# Side-chain changes in a minibinder against ribosomal protein uS7c

The site on small ribosomal subunit protein uS7c from Bryopsidales posed a mixed chemical problem. Its helices presented aromatic and aliphatic side chains bordered by lysines and acidic residues, so a binder had to cover a nonpolar surface while accommodating charges of both signs.

Target sequence: MSRSKKKIKKRIINPDLKYKSKLIQMFVQRIMKNGKKQLAYKIFFNSLKEIKNKTEQDPIEILEQALRHTLPSVEIKSRRFAGSVYSIPVEINIERSTSLAIRWIISSSKMRSSKKISDQLASELIDNSNKLGNAVRKKEEISKIASRNTRTIKNI

Starting 68-residue minibinder: MDRKELRKFLLDNLEKILDALDREDFDAFVKENGLNPEEAKYLKIIGTAILEMMGEFEGEKIEEEEEQ

Predicted starting complex, target first:
């Protein structure tokens, strides 16, 4: 069963009476999205609260450090040379880097033993802020592969 | 603003920042609040990360949090 996608985007209401049909559309989209969005906000704020309780530090500072340590500078891409396919490192921009880091943090959080996602996320963020998390290990693994492949190319 | 003040600004204005990023109107938010380029860069990076985390929650974990 497919679920509603992010095509429902009603976060700011433009009260223009000339667009009555659009306004009805926006209310329907908001109702469907707001239920899930409000739960996502609750999960995120509960994670921040748990971080504060466990570390007694600014939870945004913990989030900053977790992201800083998890953001990759490169990714591995397949390239064709003389009929063969090789894995080489390429630099990535901040938008791609952020998406990868978040993906790794969320997937790593899901593997933790707690049943509540807010506890799972808080624990992963705290550990990544100290360079001990699973998402940081994934980033470091990619960096090692990239460094090895760079040395190989350079020697040719 | 110093970094501590900027973190507080982020928390105090979190929903506005996330909405501005999601509707791709963040430049207007920066201008309205008199933010310099470094402040804007910080809020964009952290805000985008938060927005993406929230998107992952919408699809997959709602049922577990409803059982509290």
């Amino acid at each position: 069963m497919s679920r509603s996608k992010k095509k429902i985007k009603k976060r700011i209401i433009n009260p223009d009476l000339k667009y009555k049909s659009k306004l009805i559309q926006m209310f329907v989209q908001r109702i469907m999205k707001n239920g899930k969005k409000q739960l996502a906000y609750k999960i995120f704020f509960n994670s921040l609260k748990e971080i504060k309780n466990k570390t007694e530090q600014d939870p945004i500072e913990i989030l900053e450090q977790a992201l800083r340590h998890t953001l990759p500078s490169v990714e591995i891409k397949s390239r064709r040379f003389a009929g063969s396919v090789y894995s080489i490192p390429v630099e990535i921009n901040i938008e791609r880097s952020t998406s990868l880091a978040i993906r790794w943090i969320i997937s790593s959080s899901k593997m933790r033993s707690s049943k509540k996602i807010s506890d799972q996320l808080a624990s992963e963020l705290i550990d990544n802020s100290n360079k001990l998390g699973n998402a940081v290990r994934k980033k470091e693994e990619i960096s090692k592969i990239a460094s090895r492949n760079t040395r190989t190319i350079k020697n040719i | 603003m110093d970094r501590k003040e900027l973190r507080k600004f982020l928390l105090d204005n979190l929903e506005k920042i996330l909405d501005a990023l999601d509707r791709e109107d963040f430049d207007a938010f920066v201008k309205e609040n008199g933010l310099n380029p470094e402040e804007a860069k910080y809020l964009k990076i952290i805000g985008t990360a938060i927005l993406e985390m929230m998107g992952e929650f919408e699809g997959e974990k709602i049922e577990e949090e409803e059982e509290q």

All structures and effects on binding were computed, with outcomes reflecting a prediction model's assessment of the interface rather than any measurement. Each design was compared with its parent, the best design up to that point. All changes were made in the binder.

## 1. E15V/L18E/A49V

In the binder's first helix, Glu15 and Leu18 lay against target Tyr41, while Ala49 in the third helix touched target Leu67 and Ile102. The design was predicted to bind about as well as the parent and was not kept. Both valines retained the old contacts. Glu18 hydrogen-bonded to target Tyr41 and formed a salt bridge with target Lys37, but binder Asp19 lost its own bridge to that lysine, suggesting an exchange with little net gain.

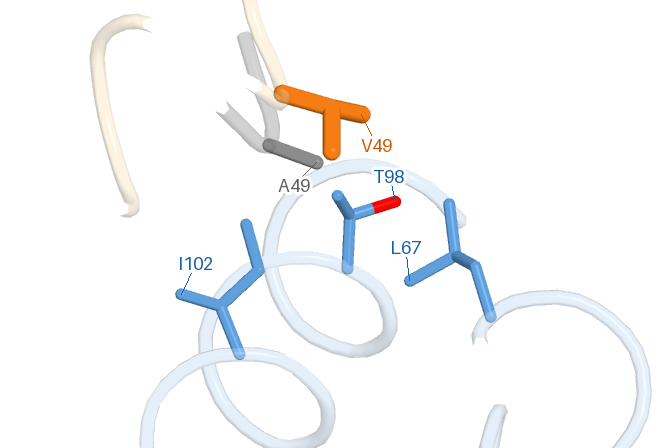
A49V beside target Leu67, Thr98 and Ile102, with the old side chain gray, the new one orange and target residues blue. Only one of the repeated predictions is pictured each time, with dashes for its possible hydrogen bonds; a bond that most other predictions lack is treated as absent in the text.

## 2. L14F/I50W/K61W/E65Y

Binder Leu14 contacted target Phe44 and Phe45, and Ile50 contacted target Phe44 and Leu63. In the C-terminal loop, Lys61 had no consistent partner, whereas Glu65 touched target Ile43 and hydrogen-bonded to the target backbone at Ile117 and Ser118. The modelled interaction got weaker, and the design was dropped. The binder could not be placed reliably. Crowding by the aromatic rings or loss of the carboxylate may have contributed, but the changes could not be separated.

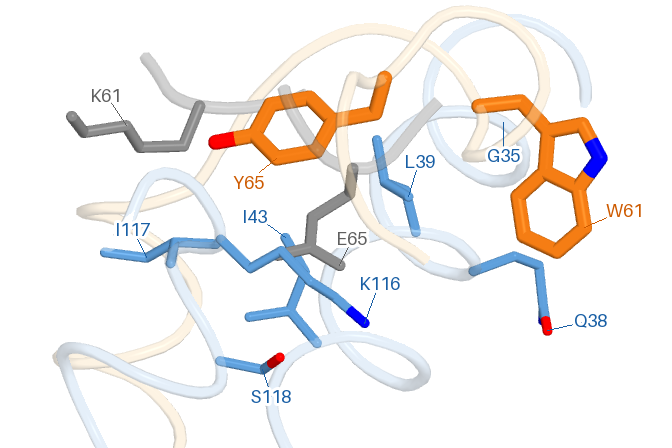
E65Y and K61W overlaid on the parent's pose, near target Leu39, Ile43, Ile117 and Ser118.

## 3. I62P

Ile62, in the binder's C-terminal loop, rested on target Leu39. Proline was predicted to destabilize the complex, so isoleucine stayed. No dependable structure emerged, though proline's restricted backbone might have kept the loop from lying along the target.

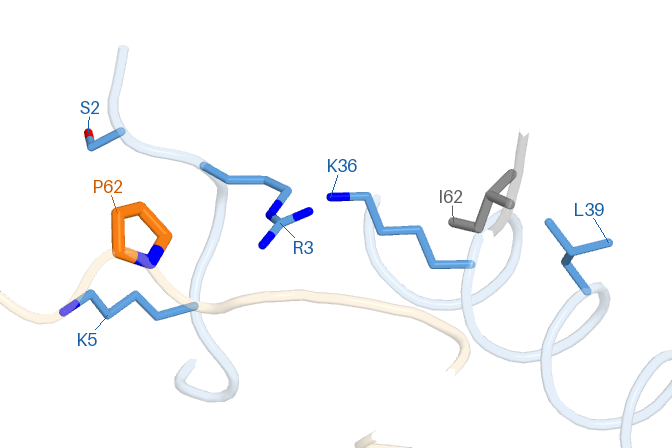
I62P overlaid on the parent's pose, near target Lys36 and Leu39.

## 4. Y42T/E58W/E60Y

Binder Tyr42 hydrogen-bonded to target Glu64, Glu58 lay against target Lys36, and Glu60 formed a salt bridge with target Lys110. By the model, this design was less likely to bind, and it was set aside. Its placement was uncertain. Threonine's shorter reach and the removal of acidic groups near lysines were possible, unseparated causes.

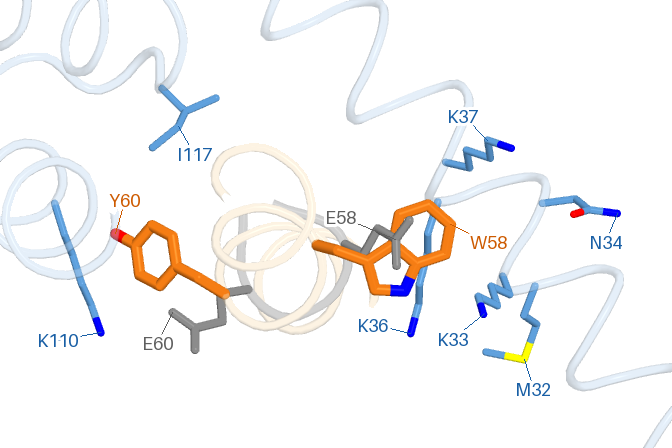
E58W and E60Y with target Lys33, Lys36, Lys37 and Lys110.

## 5. Q68E

The binder's last residue, Gln68, only grazed target Lys116. Glutamate was predicted to bind worse and was not adopted. The model gave no reliable arrangement, and such a marginal original contact did not explain the result.

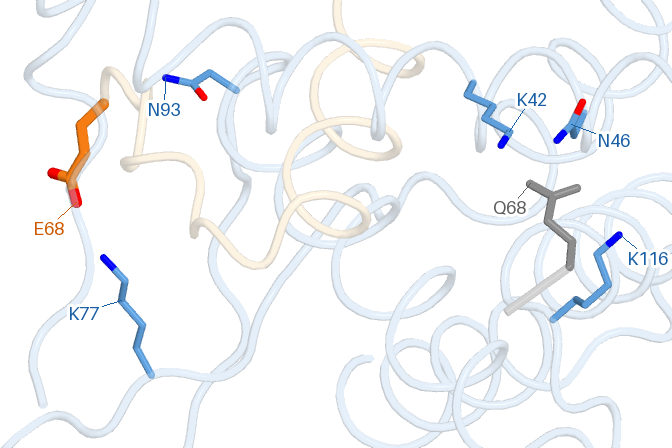
Q68E overlaid on the parent's pose, near target Lys42, Asn46 and Lys116.

## 6. M54W

Met54, in the binder's third helix, lay over target Ala40 and Tyr41. With tryptophan the modelled interaction weakened, leaving the parent in place. The binding geometry became uncertain, perhaps because the rigid indole was too large for the space.

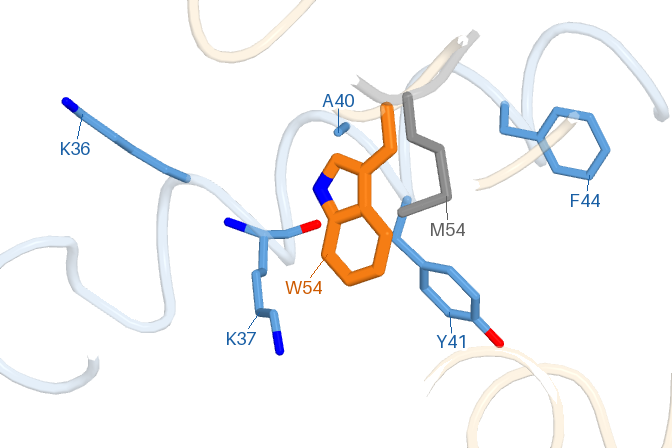
M54W with target Ala40, Tyr41 and Phe44.

## 7. M54I

The same binder methionine, against target Ala40 and Tyr41, was changed to isoleucine. This was predicted to stabilize the complex greatly, and the design became the parent. Ile54 kept both contacts and added target Phe44. Nearby, binder Asp19 gained a hydrogen bond to target Tyr41, and binder Asp22 a salt bridge to target Lys37. A compact, branched side chain probably fitted this nonpolar patch better than flexible methionine or bulky tryptophan.

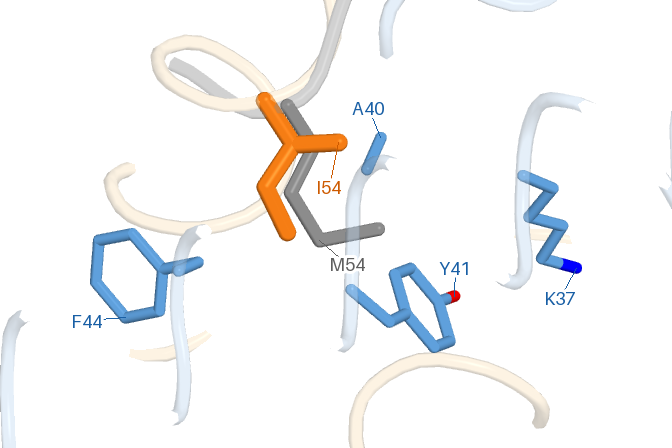
M54I with target Lys37, Ala40, Tyr41 and Phe44.

## 8. E56V

Glu56, in the binder's third helix, leaned on target Ile106. The valine design was predicted to bind far worse and was discarded. Val56 still touched that isoleucine, although binder Asp19 lost its hydrogen bond to target Tyr41. These contacts hardly explained so large an effect; loss of negative charge near target Arg103 was one possibility.

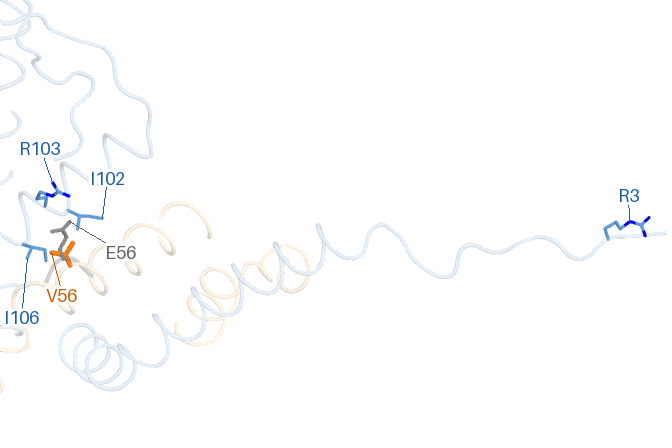
E56V with target Ile102, Arg103 and Ile106.

## 9. L11F

Leu11, in the binder's first helix, touched target Ile60. Phenylalanine left the modelled interaction essentially unchanged and was not retained. The ring also reached target Leu48 and Pro59, but binder Met53 lost target Ile106 and binder Ile62 lost target Leu39, which may have offset the gain.

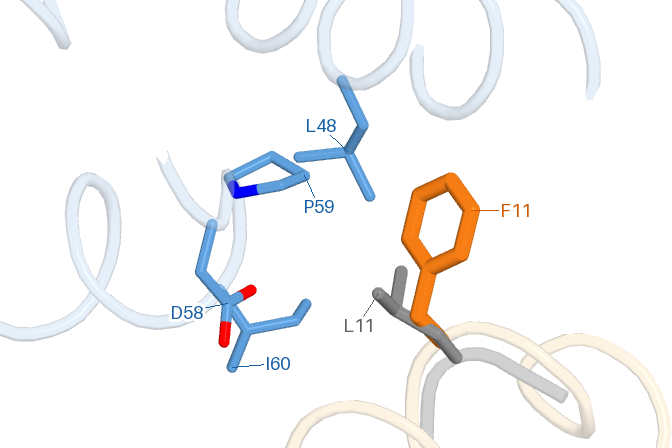
L11F with target Leu48, Pro59 and Ile60.

## 10. E15D/D19A/I54V/E60D

Binder Glu15 touched target Tyr41 and Phe45, and Asp19 bonded to target Lys37 and Tyr41. Binder Ile54 covered target Ala40, Tyr41 and Phe44, while Glu60 paired with target Lys110. The design was much less likely to bind, by the model, and was dropped. Val54 kept the same partners, but Asp15, Ala19 and Asp60 had no lasting contacts. Shortening these side chains together probably withdrew too much from the interface, though no single cause was isolated.

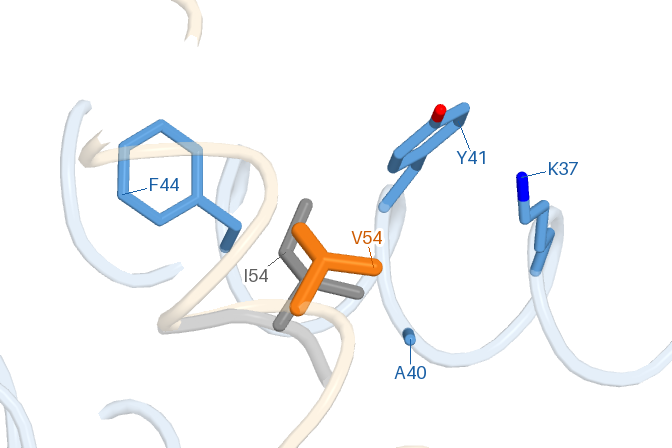
I54V with target Lys37, Ala40, Tyr41 and Phe44.

## 11. F57L

Phe57, in the binder's third helix, contacted target Ala40, Ile43 and Ile106. The modelled interaction got stronger with leucine, which was carried forward. Leu57 kept those partners and added target Phe44, while binder Glu58 reached target Lys36 and Lys37. The smaller side chain may have let the helix settle more closely, despite binder Glu15 and Asp19 losing contact with target Tyr41.

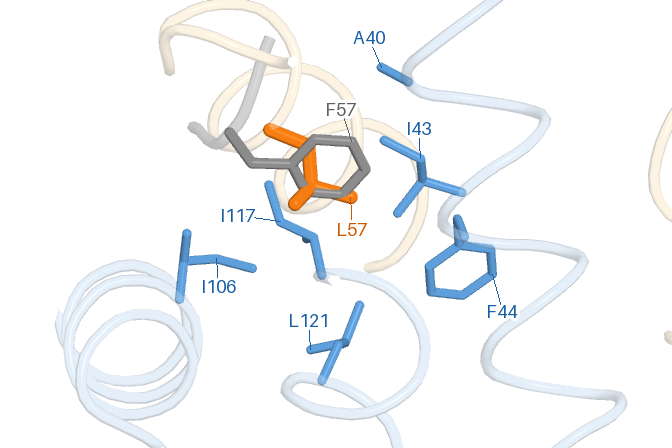
F57L with target Ala40, Ile43, Phe44 and Ile106.

## 12. L11F

In the new parent, binder Leu11 touched target Pro59 and Ile60. Predicted binding stayed about level with phenylalanine, and the parent was kept. The ring added target Leu48, but binder Leu57 lost target Phe44, again suggesting a trade.

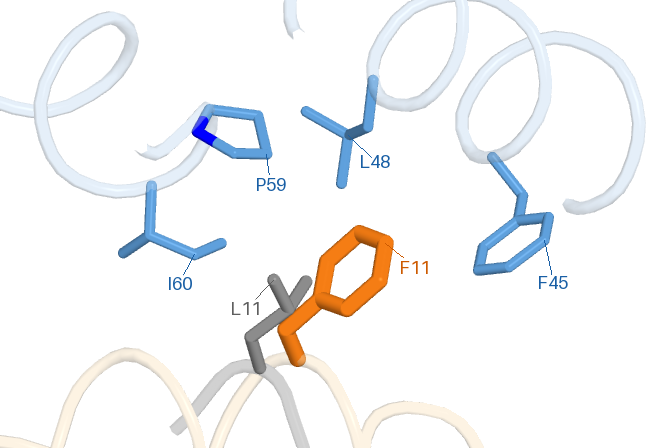
L11F with target Phe45, Leu48, Pro59 and Ile60.

## 13. L11F/L14M/E15K/L18T

Along the binder's first helix, Leu11 touched target Pro59 and Ile60. Binder Leu14, Glu15 and Leu18 all contacted target Phe45, with Leu18 also meeting target Tyr41. The combination was predicted to bind better and became the parent.

Phe11 added target Phe45 and Leu48, and Met14 spanned target Tyr41, Phe44, Phe45 and Leu48. Lys15 met target Tyr41 through side-on contact and a backbone hydrogen bond, while Thr18 only brushed it. Fuller coverage of the aromatic patch was a likely reason. Because L11F alone had been neutral, the gain apparently required at least one of the other changes.

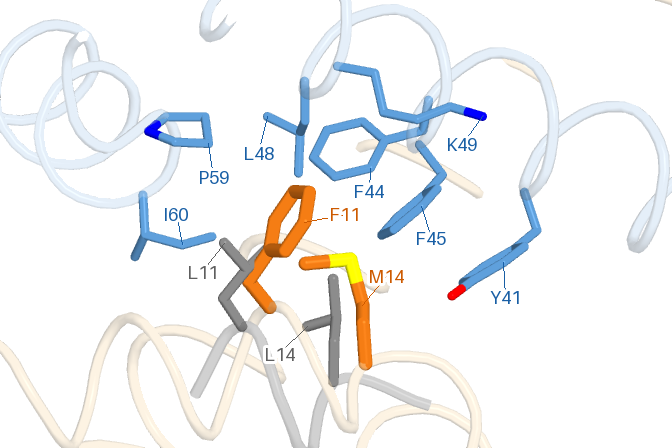
L11F and L14M with target Tyr41, Phe44, Phe45, Leu48, Pro59 and Ile60.

## 14. K15E/G55A/E58M

Binder Lys15 contacted target Tyr41, Gly55 had no regular partner, and Glu58 lay against target Lys36 and Lys37. The changes were predicted to stabilize the complex, and all were carried forward. Glu15 kept the interactions with Tyr41, Met58 added target Lys33, and binder Asp19 regained its salt bridge to target Lys37. Methionine may have suited the lysines' hydrocarbon stems, and Ala55, still without a partner, may have steadied the helix. Their separate contributions were unknown.

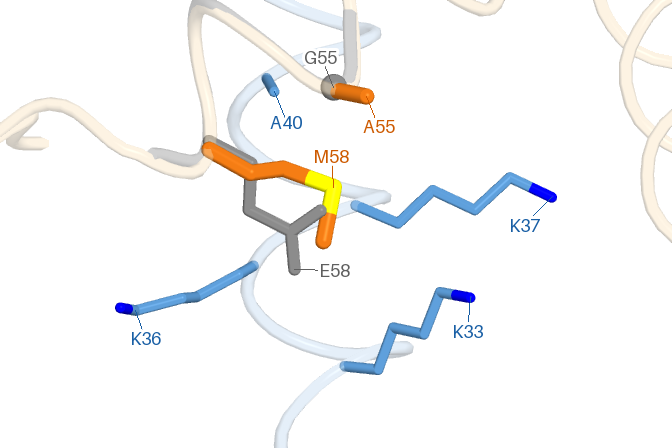
E58M and G55A with target Lys33, Lys36, Lys37 and Ala40.

## 15. F11V/D19A/E56D

Binder Phe11 covered target Phe45, Leu48, Pro59 and Ile60. Binder Asp19 paired with target Lys37, and Glu56 touched target Arg103 and Ile106. The design was predicted to bind worse and was not kept. Val11 reached only target Ile60, Ala19 lost the salt bridge, and Asp56 no longer met target Arg103. Binder Met14 also lost target Tyr41 and Leu48. New polar contacts elsewhere apparently did not compensate.

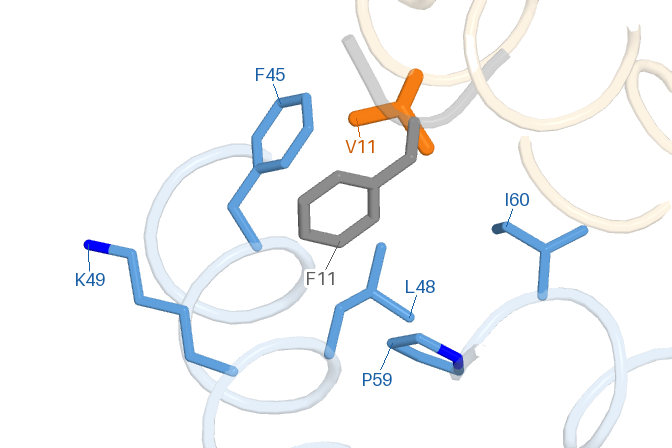
F11V with target Phe45, Leu48, Pro59 and Ile60.

## 16. R7L/E15Y/M53L/I54R

Binder Arg7 formed salt bridges with target Glu61 and Glu64, and Glu15 contacted target Tyr41. Binder Met53 touched target Phe44, Leu63 and Ile102, while Ile54 covered target Ala40, Tyr41 and Phe44. The modelled interaction became far weaker, and the parent stood. No trustworthy placement was found. Removing the salt bridges and putting a charge on the nonpolar patch were both plausible causes.

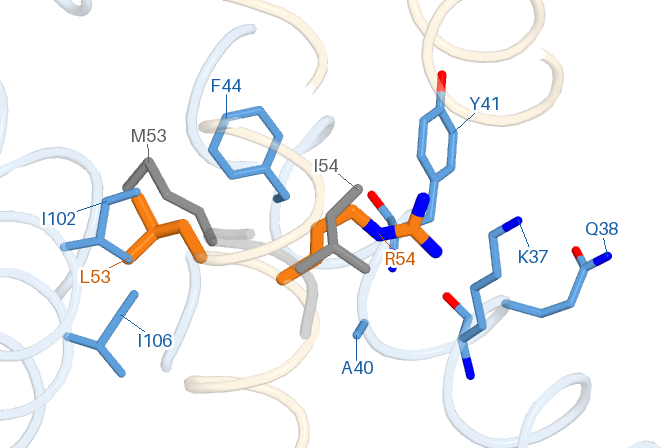
M53L and I54R overlaid on the parent's pose, near target Ala40, Tyr41, Phe44 and Ile102.

## 17. E60D

Glu60, in the binder's C-terminal loop, touched target Ile106 and formed a salt bridge with target Lys110. By the model, the aspartate design was about equally likely to bind, so glutamate stayed. Asp60 had no persistent contact, and binder Ile62 lost target Ile43 and Ile117. This suggested that the bridge was dispensable in this parent, and that E60D alone probably did not account for the result of design 10.

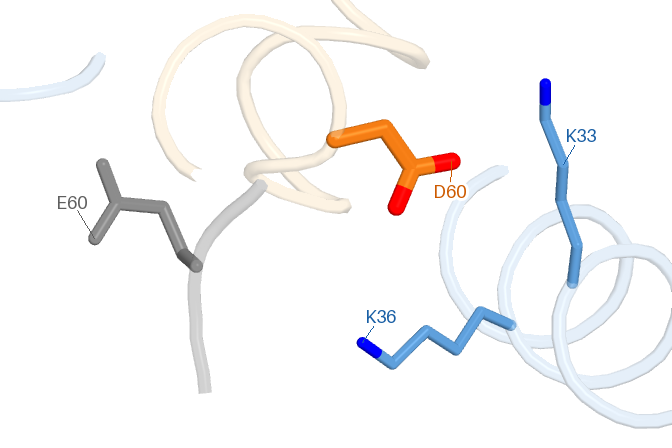
E60D near target Lys33 and Lys36, with the parent overlaid on the new pose.

## Final design and interface preferences

Design 14 was the best overall and was predicted to bind far better than the start, with a confidently modelled interface. Its net changes were L11F/L14M/L18T/M54I/G55A/F57L/E58M.

Final sequence: MDRKELRKFLFDNMEKITDALDREDFDAFVKENGLNPEEAKYLKIIGTAILEMIAELMGEKIEEEEEQ

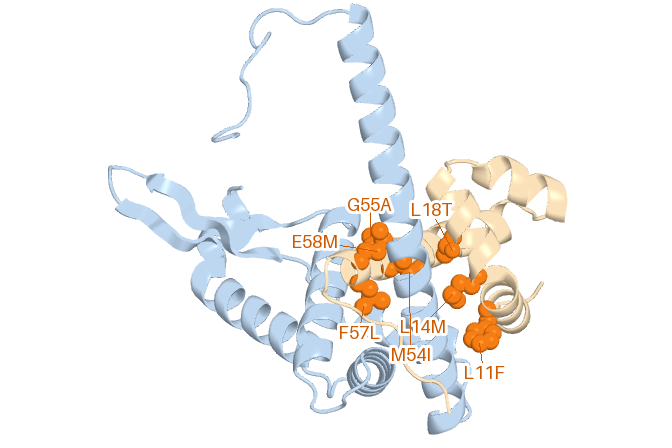
The final complex, with the target pale blue, the binder pale orange and side chains that differ from the start as orange spheres.

The predictions favored medium-sized nonpolar side chains over the target surface around Ala40, Tyr41, Phe44 and Ile106. Binder Ile54 and Leu57 had the clearest support, each as a single change, and sat beside the retained Ile50 and Met53. Binder Phe11 and Met14 extended coverage to target Phe45 and Leu48, and Met58 lay along the target's lysines, but these were favored only within combinations.

Around this core, the favored designs matched the target's charges: binder Arg7 faced target Glu61 and Glu64, and binder Asp19 and Asp22 faced target Lys37. Binder Glu65 hydrogen-bonded to the target backbone. These pairings were not tested individually, and the bridge from binder Glu60 appeared optional.

The predictions argued against tryptophan at binder position 54, valine at 56, proline at 62 and glutamate at 68. They also disfavored combinations that introduced several large aromatics or shortened several contacting side chains at once.